Side-chain swaps in a minibinder against a Halobacillus PilZ domain protein

A single phenylalanine stands out among the strand and loop residues that form this site on a PilZ domain-containing protein from Halobacillus. The binder facing it is a 79-residue miniprotein.

Target sequence: MRYKRHETLRYKFKDPLPASFKIIKIDDHAVDTTQGHGHIINMSPGGLRLAINLKLPAKQKVQLFVETTILNHSLHFISDVVWTKPVGSTQHYGLIFIDDHHEEIMKILKEYHKKQQSNFLLG

Starting binder: MRRKYKIKATRIEDSDKTIFVAPIQRRNGKPVGNAYILFNKKEKTMVYIGADENGQPAVEEYEDVKIKLYGGLEVEVEV

In silico complex, binder last:
Amino acid sequence: MRYKRHETLRYKFKDPLPASFKIIKIDDHAVDTTQGHGHIINMSPGGLRLAINLKLPAKQKVQLFVETTILNHSLHFISDVVWTKPVGSTQHYGLIFIDDHHEEIMKILKEYHKKQQSNFLLG
Amino acid sequence: MRRKYKIKATRIEDSDKTIFVAPIQRRNGKPVGNAYILFNKKEKTMVYIGADENGQPAVEEYEDVKIKLYGGLEVEVEV
């Protein structure tokens, strides 16, 4: 994060979350592409880090539609790809959400965190 | 080695960057989205965005690309 004036919570998942994705826009063109799969490494109310095997086109602006489930809540995000980093045999992508999920994500991440602490204490 | 491919695709953009679209179907006939071919006329580069043989998303990038339009799309690339 280059700017920290309005830093938000970023939750790192102990076990990365299964997720699906589709490329939905390339440069200025809406597209209908094949669904792929990957994992979410971390998430904030405004974005997420996605790990997938697919190497996205290097010279085009790409938007992804990403889906996941957290505590039986179905979540879906329309996102801009803003950076990429190769990590082993995978590619990690920094995504910024275009649509507003701030309050919903905050509630779900807080609930997820509490249940992780409760499961640890009980088990 | 240079390979030639004949692709049944429809042009949806015609500028310095030409875009072709072709539907993707599995063996069971179920549609799984489209393949897109992005051709940069000036740089002679191409990006394929579609699916692999297992139906997973695939992206391929090519340089030194030649195309011909004879009632379809013919692409010659180095492999």
């Amino acid at each position: 994060m280059r700017y920290k004036r309005h830093e938000t919570l970023r939750y790192k998942f102990k076990d990365p979350l299964p997720a699906s994705f589709k490329i939905i826009k390339i440069d200025d063109h809406a597209v209908d592409t094949t669904q792929g799969h990957g994992h979410i490494i971390n998430m904030s109310p405004g974005g997420l880090r996605l790990a997938i095997n697919l190497k996205l086109p290097a010279k085009q602006k790409v938007q992804l539609f990403v889906e996941t489930t957290i505590l039986n809540h179905s979540l879906h995000f329309i996102s801009d790809v803003v950076w990429t980093k190769p990590v082993g045999s995978t590619q990690h992508y920094g995504l910024i959400f275009i649509d507003d999920h701030h309050e919903e994500i905050m509630k779900i991440l807080k609930e997820y965190h509490k249940k992780q602490q409760s499961n640890f204490l009980l088990g | 080695m240079r390979r030639k491919y004949k692709i049944k695709a429809t042009r949806i953009e015609d500028s310095d960057k030409t875009i072709f679209v072709a539907p993707i179907q599995r063996r069971n006939g179920k549609p799984v989205g489209n393949a897109y071919i992005l051709f940069n006329k000036k740089e002679k580069t191409m990006v394929y965005i579609g699916a692999d043989e297992n139906g997973q998303p695939a992206v391929e990038e090519y340089e030194d690309v030649k195309i011909k339009l004879y009632g379809g799309l013919e692409v010659e690339v180095e492999v």

In the starting complex, that phenylalanine, target F21, lies against binder P57. The binder's third strand meets the target loop around D32, while its fourth and fifth strands reach the target's own P57. All structures and effects on binding described here are computed by a model, and none is measured. Each variant makes one swap in the binder and is compared with the running best.

The first variant, A22→P, replaces a second-strand alanine with no lasting target contact. The result is a predicted gain, and it becomes the running best. The proline makes no contact either, but binder F20 takes over from E13 and I19 against target H29, and binder N34 rearranges its hydrogen bonds to target D32. Proline may act indirectly, by restricting the backbone.

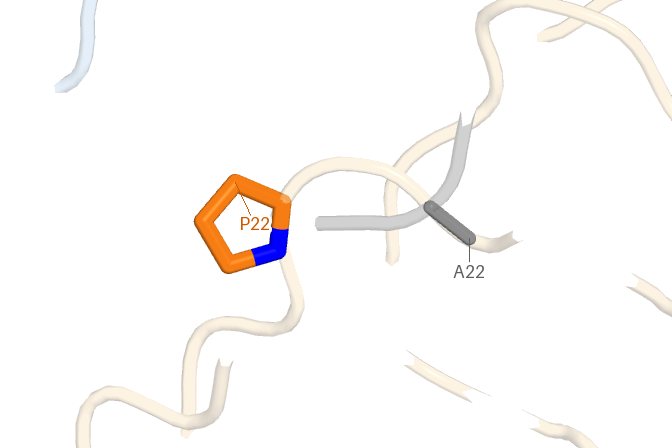
A22→P, with the old binder overlaid on the new pose and no target residue near enough to draw; close-ups show old side chains gray, new ones orange and target residues blue. In every panel, a dashed line is a polar contact in that particular model; the discussion ignores those that don't recur across predictions.

Y36→R changes a third-strand tyrosine that rests on target V31 and T33 and hydrogen-bonds to the target D32 backbone. Computed binding falls sharply. Arginine keeps only V31, and binder N34 loses a bond to D32. A flexible, charged chain probably covers this loop less well than a flat ring.

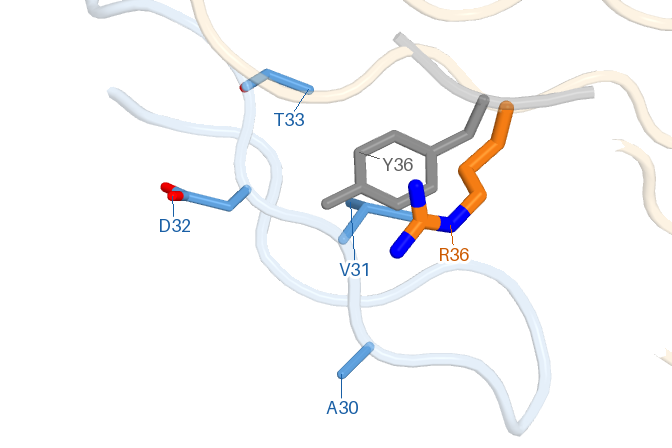
Y36→R beside target A30, V31, D32 and T33.

Q56→E alters a fifth-strand glutamine that only grazes target T34. The variant ranks about level and is not kept. Glutamate grazes the same residue, so the added charge seems to matter little at this edge.

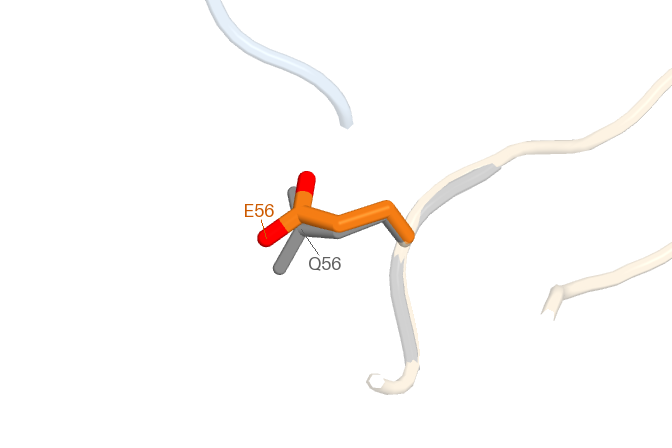
Q56→E, with no target residue near enough to draw.

E13→D shortens a loop glutamate in faint contact with target H29. This is a predicted loss. Aspartate holds no lasting contact, and binder E61 loses its hydrogen bond to the target A58 backbone while binder I49 gains target P57. These scattered shifts offer no clear cause.

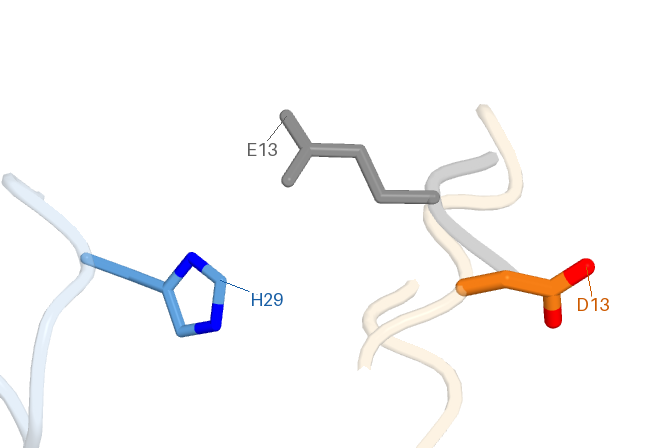
E13→D near target H29.

I49→R replaces a fourth-strand isoleucine lying against target I26. By the model, the variant is much less likely to bind. It cannot be placed reliably on the target, plausibly because a long, charged side chain fits poorly in this hydrophobic contact.

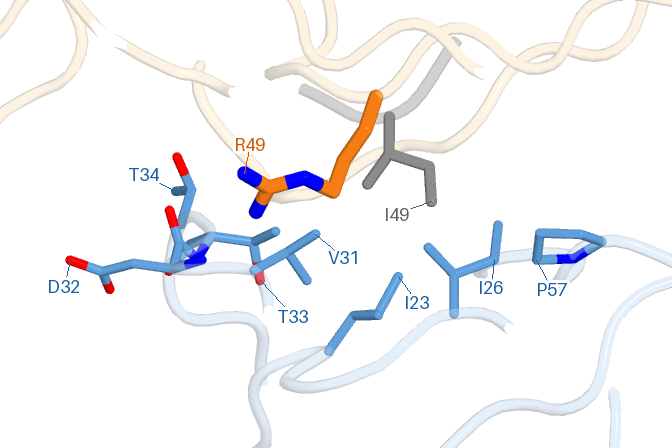
I49→R overlaid on the earlier pose, with target I23, I26, V31 to T34 and P57.

L38→N acts on a third-strand leucine that leans on target H29. It ranks far worse. Asparagine merely brushes target D27 and Q60, and binder Y36 loses its bond to the D32 backbone, although Y36 and I49 find new packing. The leucine's nonpolar surface probably helps seat this loop.

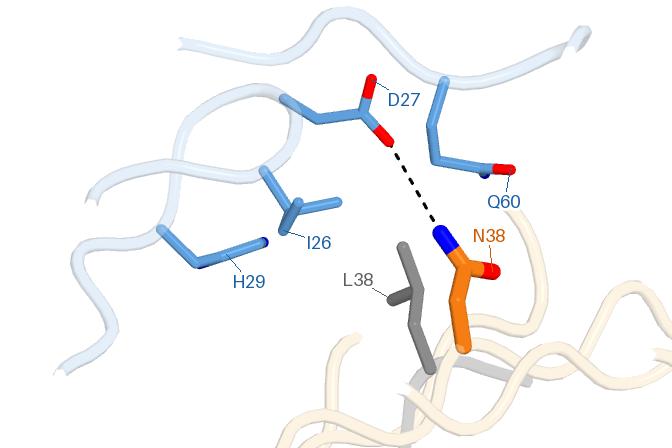
L38→N among target I26, D27, H29 and Q60.

V47→I enlarges a fourth-strand valine touching target P57. Computed binding holds steady, and valine stays. Isoleucine keeps that contact and reaches target Q60, while binder E61 loses its bond to target A58. There appears to be room for the extra carbon but no net reward.

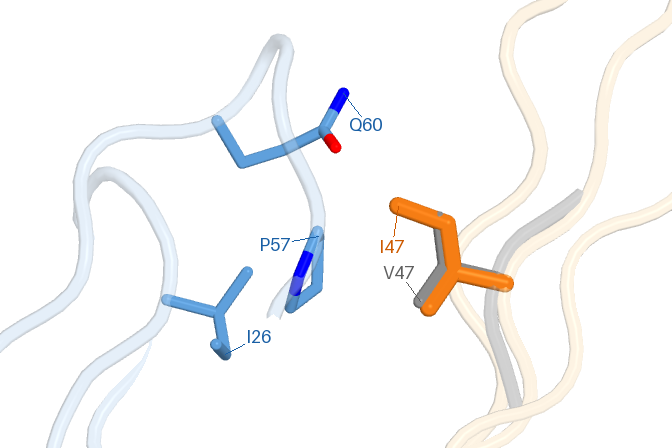
V47→I with target I26, P57 and Q60.

P57→F replaces the binder's fifth-strand proline, which nestles against target F21, T34, Q35 and G36. A large predicted loss follows. Phenylalanine retains those partners and adds target I23 and L54, but binder V59 leaves L54 and binder E61 loses target A58. The larger ring may displace its neighbours.

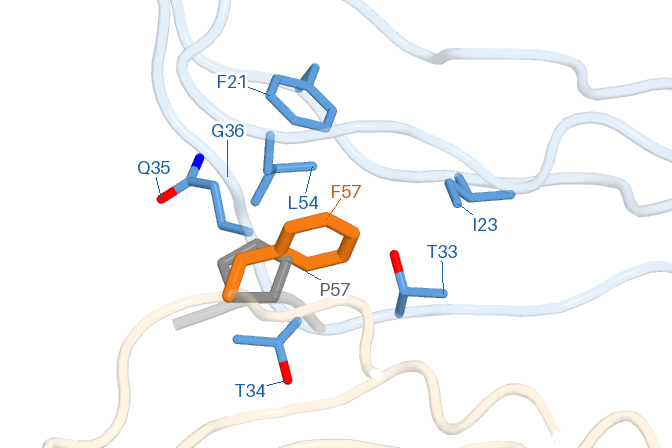
P57→F with target F21, I23, T33 to G36 and L54.

G55→T adds a side chain to a fifth-strand glycine that just brushes target T34. The variant ranks far worse, and the model finds no dependable placement for it. A branched residue may crowd T34 or disfavor a backbone shape that glycine allows.

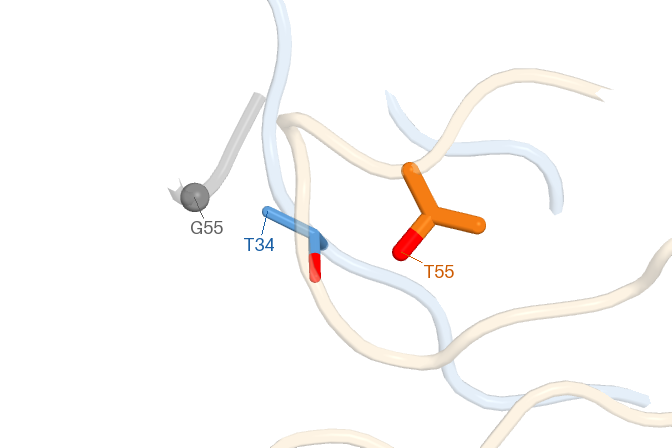
G55→T overlaid on the earlier pose, beside target T34.

Y36→W returns to the tyrosine that covers target V31 and T33 and bonds to the D32 backbone. The prediction is essentially unchanged, so tyrosine remains. Tryptophan lacks that hydrogen bond but lies across all three residues. Taken with the arginine result, this suggests that aromatic coverage matters more than the hydroxyl.

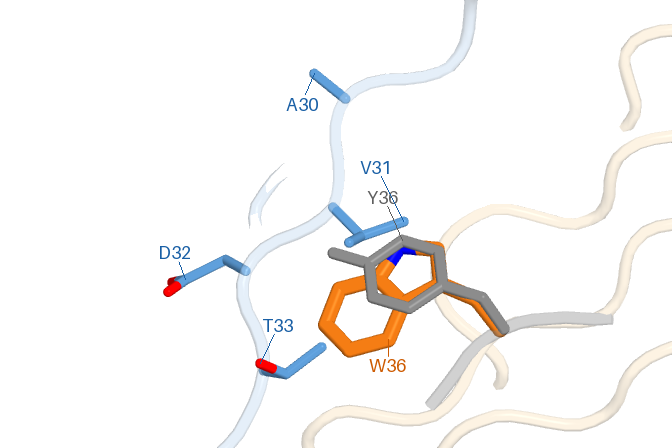
Y36→W beside target A30, V31, D32 and T33.

V59→I lengthens a fifth-strand valine set against target L54 and P57. It ranks alongside the running best and is not adopted. Isoleucine adds target I23 and L56, while binder E61 loses its bond to target A58. The hydrophobic patch seems to accept a modest enlargement.

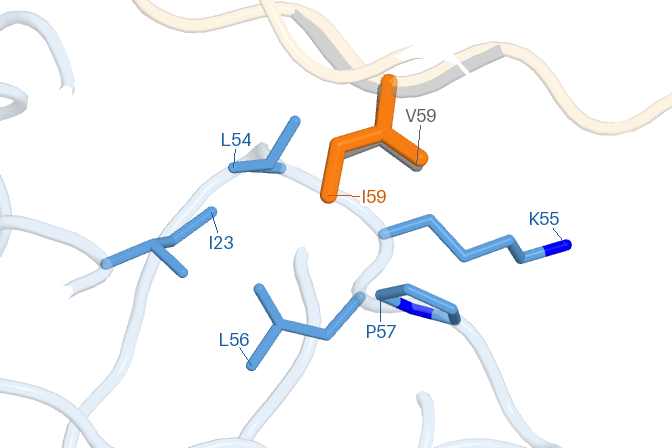
V59→I with target I23 and L54 to P57.

P57→M puts a flexible chain in place of the binder proline on target F21 and T34 to G36. Computed binding goes down. Methionine gains target I23 and L54 but gives up T34, and binder N34 loses a bond to target D32. New contacts from binder E13 and I49 apparently cannot make up for proline's compact fit.

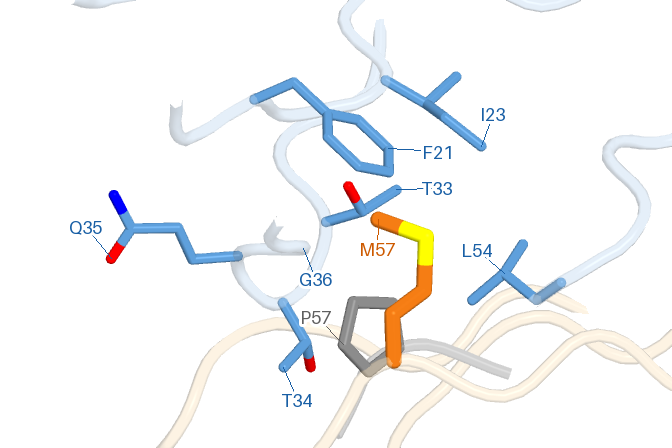
P57→M with target F21, I23, T33 to G36 and L54.

G50→Y places a ring on a fourth-strand glycine with no lasting target contact. The model sees no real difference, and the swap is dropped. Tyrosine also stays clear of the target, and binder P57 slips off target T34 at no evident cost.

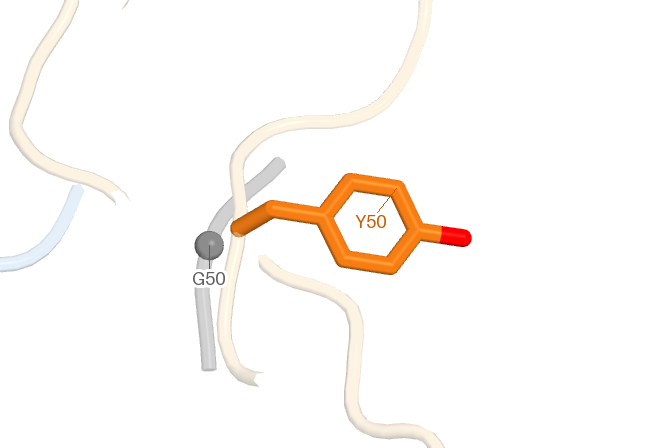
G50→Y, with no target residue near enough to draw.

V59→W revisits the valine on target L54 and P57. This variant is far less likely to bind, by the model, which gives it no trustworthy pose. Since isoleucine is tolerated, the likely trouble is that tryptophan is too bulky for the space.

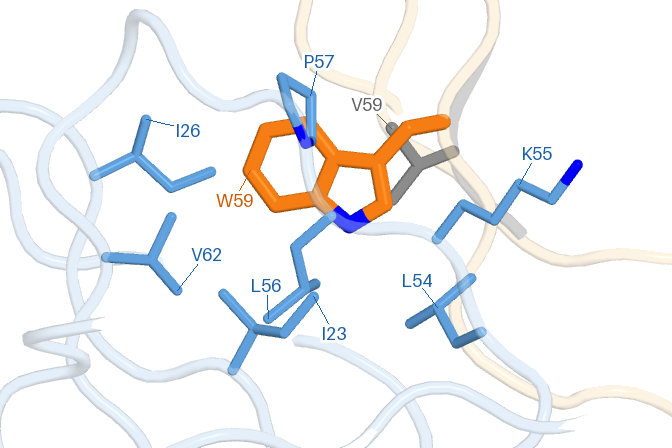
V59→W with target I23, I26, L54 to P57 and V62.

G50→F again replaces the fourth-strand glycine that lacks a target partner. Computed binding goes up, and this variant is the new running best. Phenylalanine makes no lasting target contact, and binder N34 even loses a bond to target D32. An effect within the binder is possible, but the contacts do not explain why phenylalanine helps where tyrosine does not.

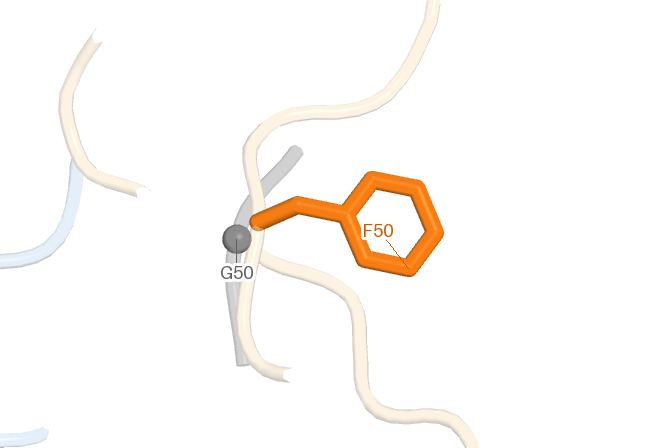
G50→F, with no target residue near enough to draw.

E13→D is now made with F50 in place, the glutamate still only grazing target H29. Here the predicted loss is large. Aspartate lies against H29 and hydrogen-bonds to it, but binder F20 loses target H29 and V31, and binder N34 changes its bonding to target D32. The new bond may cost more useful aromatic packing, though aspartate also loses in the earlier variant, where F20 holds on.

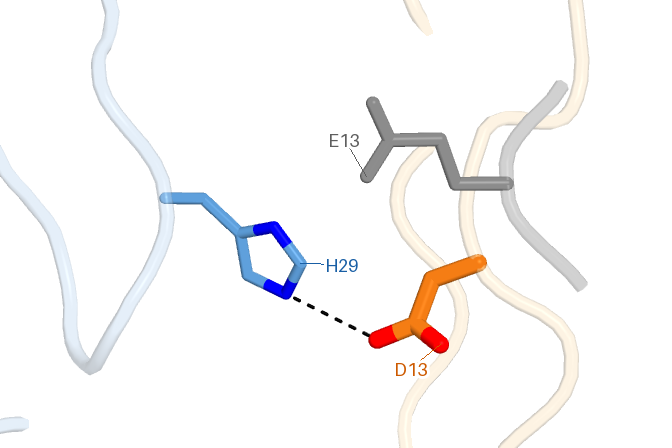
E13→D in the F50 background, near target H29.

P23→F swaps a second-strand proline that has no steady partner on the target. The variant ranks better and is carried forward. Phenylalanine has no partner either, and the only contact change is that binder P57 leaves target L54. Removing one of two consecutive prolines may ease the strand, but the interface itself gives no explanation.

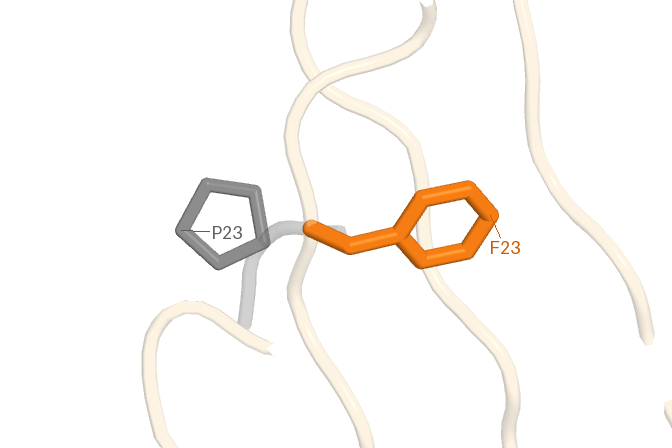
P23→F, with no target residue near enough to draw.

P57→V substitutes a branched residue for the binder proline against target F21 and T34 to G36. Computed binding drops steeply. Valine loses that whole patch and touches only target L54, while binder N34 and G55 lose their hydrogen bonds to target D32 and T34, despite new contacts elsewhere. With phenylalanine and methionine also ranking lower, proline's shape and backbone constraint seem more important than hydrophobicity alone.

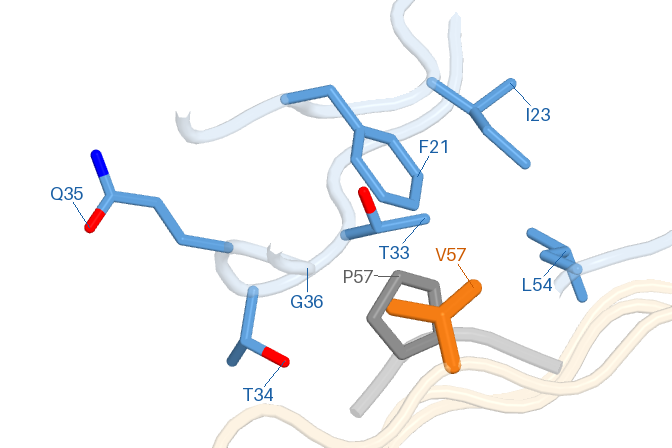
P57→V with target F21, I23, T33 to G36 and L54.

The best design overall carries A22→P + P23→F + G50→F. It ranks far better than the start, and its interface is predicted with confidence.

Final binder: MRRKYKIKATRIEDSDKTIFVPFIQRRNGKPVGNAYILFNKKEKTMVYIFADENGQPAVEEYEDVKIKLYGGLEVEVEV

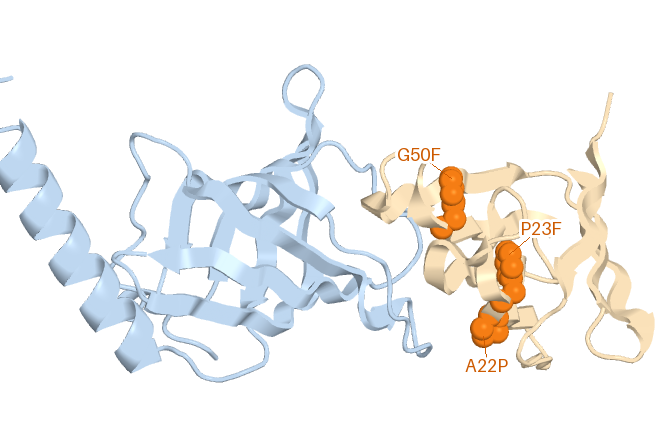
The final complex, with the target pale blue, the binder pale orange and the changed side chains as orange spheres.

Against this target, the predictions favor proline at binder position 57, facing target F21 and T34 to G36, with glycine at 55, whose backbone bonds to target T34. They favor an aromatic ring at 36 over target V31, leucine at 38 against target H29, isoleucine at 49 against target I26, and valine or isoleucine at 47 and 59 around target P57. Binder F20 on target H29 and V31, binder N34 bonded to the target D32 backbone, and a salt bridge from binder E43 to target K59 also support the modelled interface, though none is tested by a swap.

The predictions argue against arginine at binder positions 36 and 49, asparagine at 38, threonine at 55, tryptophan at 59 and aspartate at 13. Extra contacts alone do not raise computed binding. Every predicted gain comes from a position with no lasting target contact, so the model favors preserving the contact residues and adjusting the strands that hold them.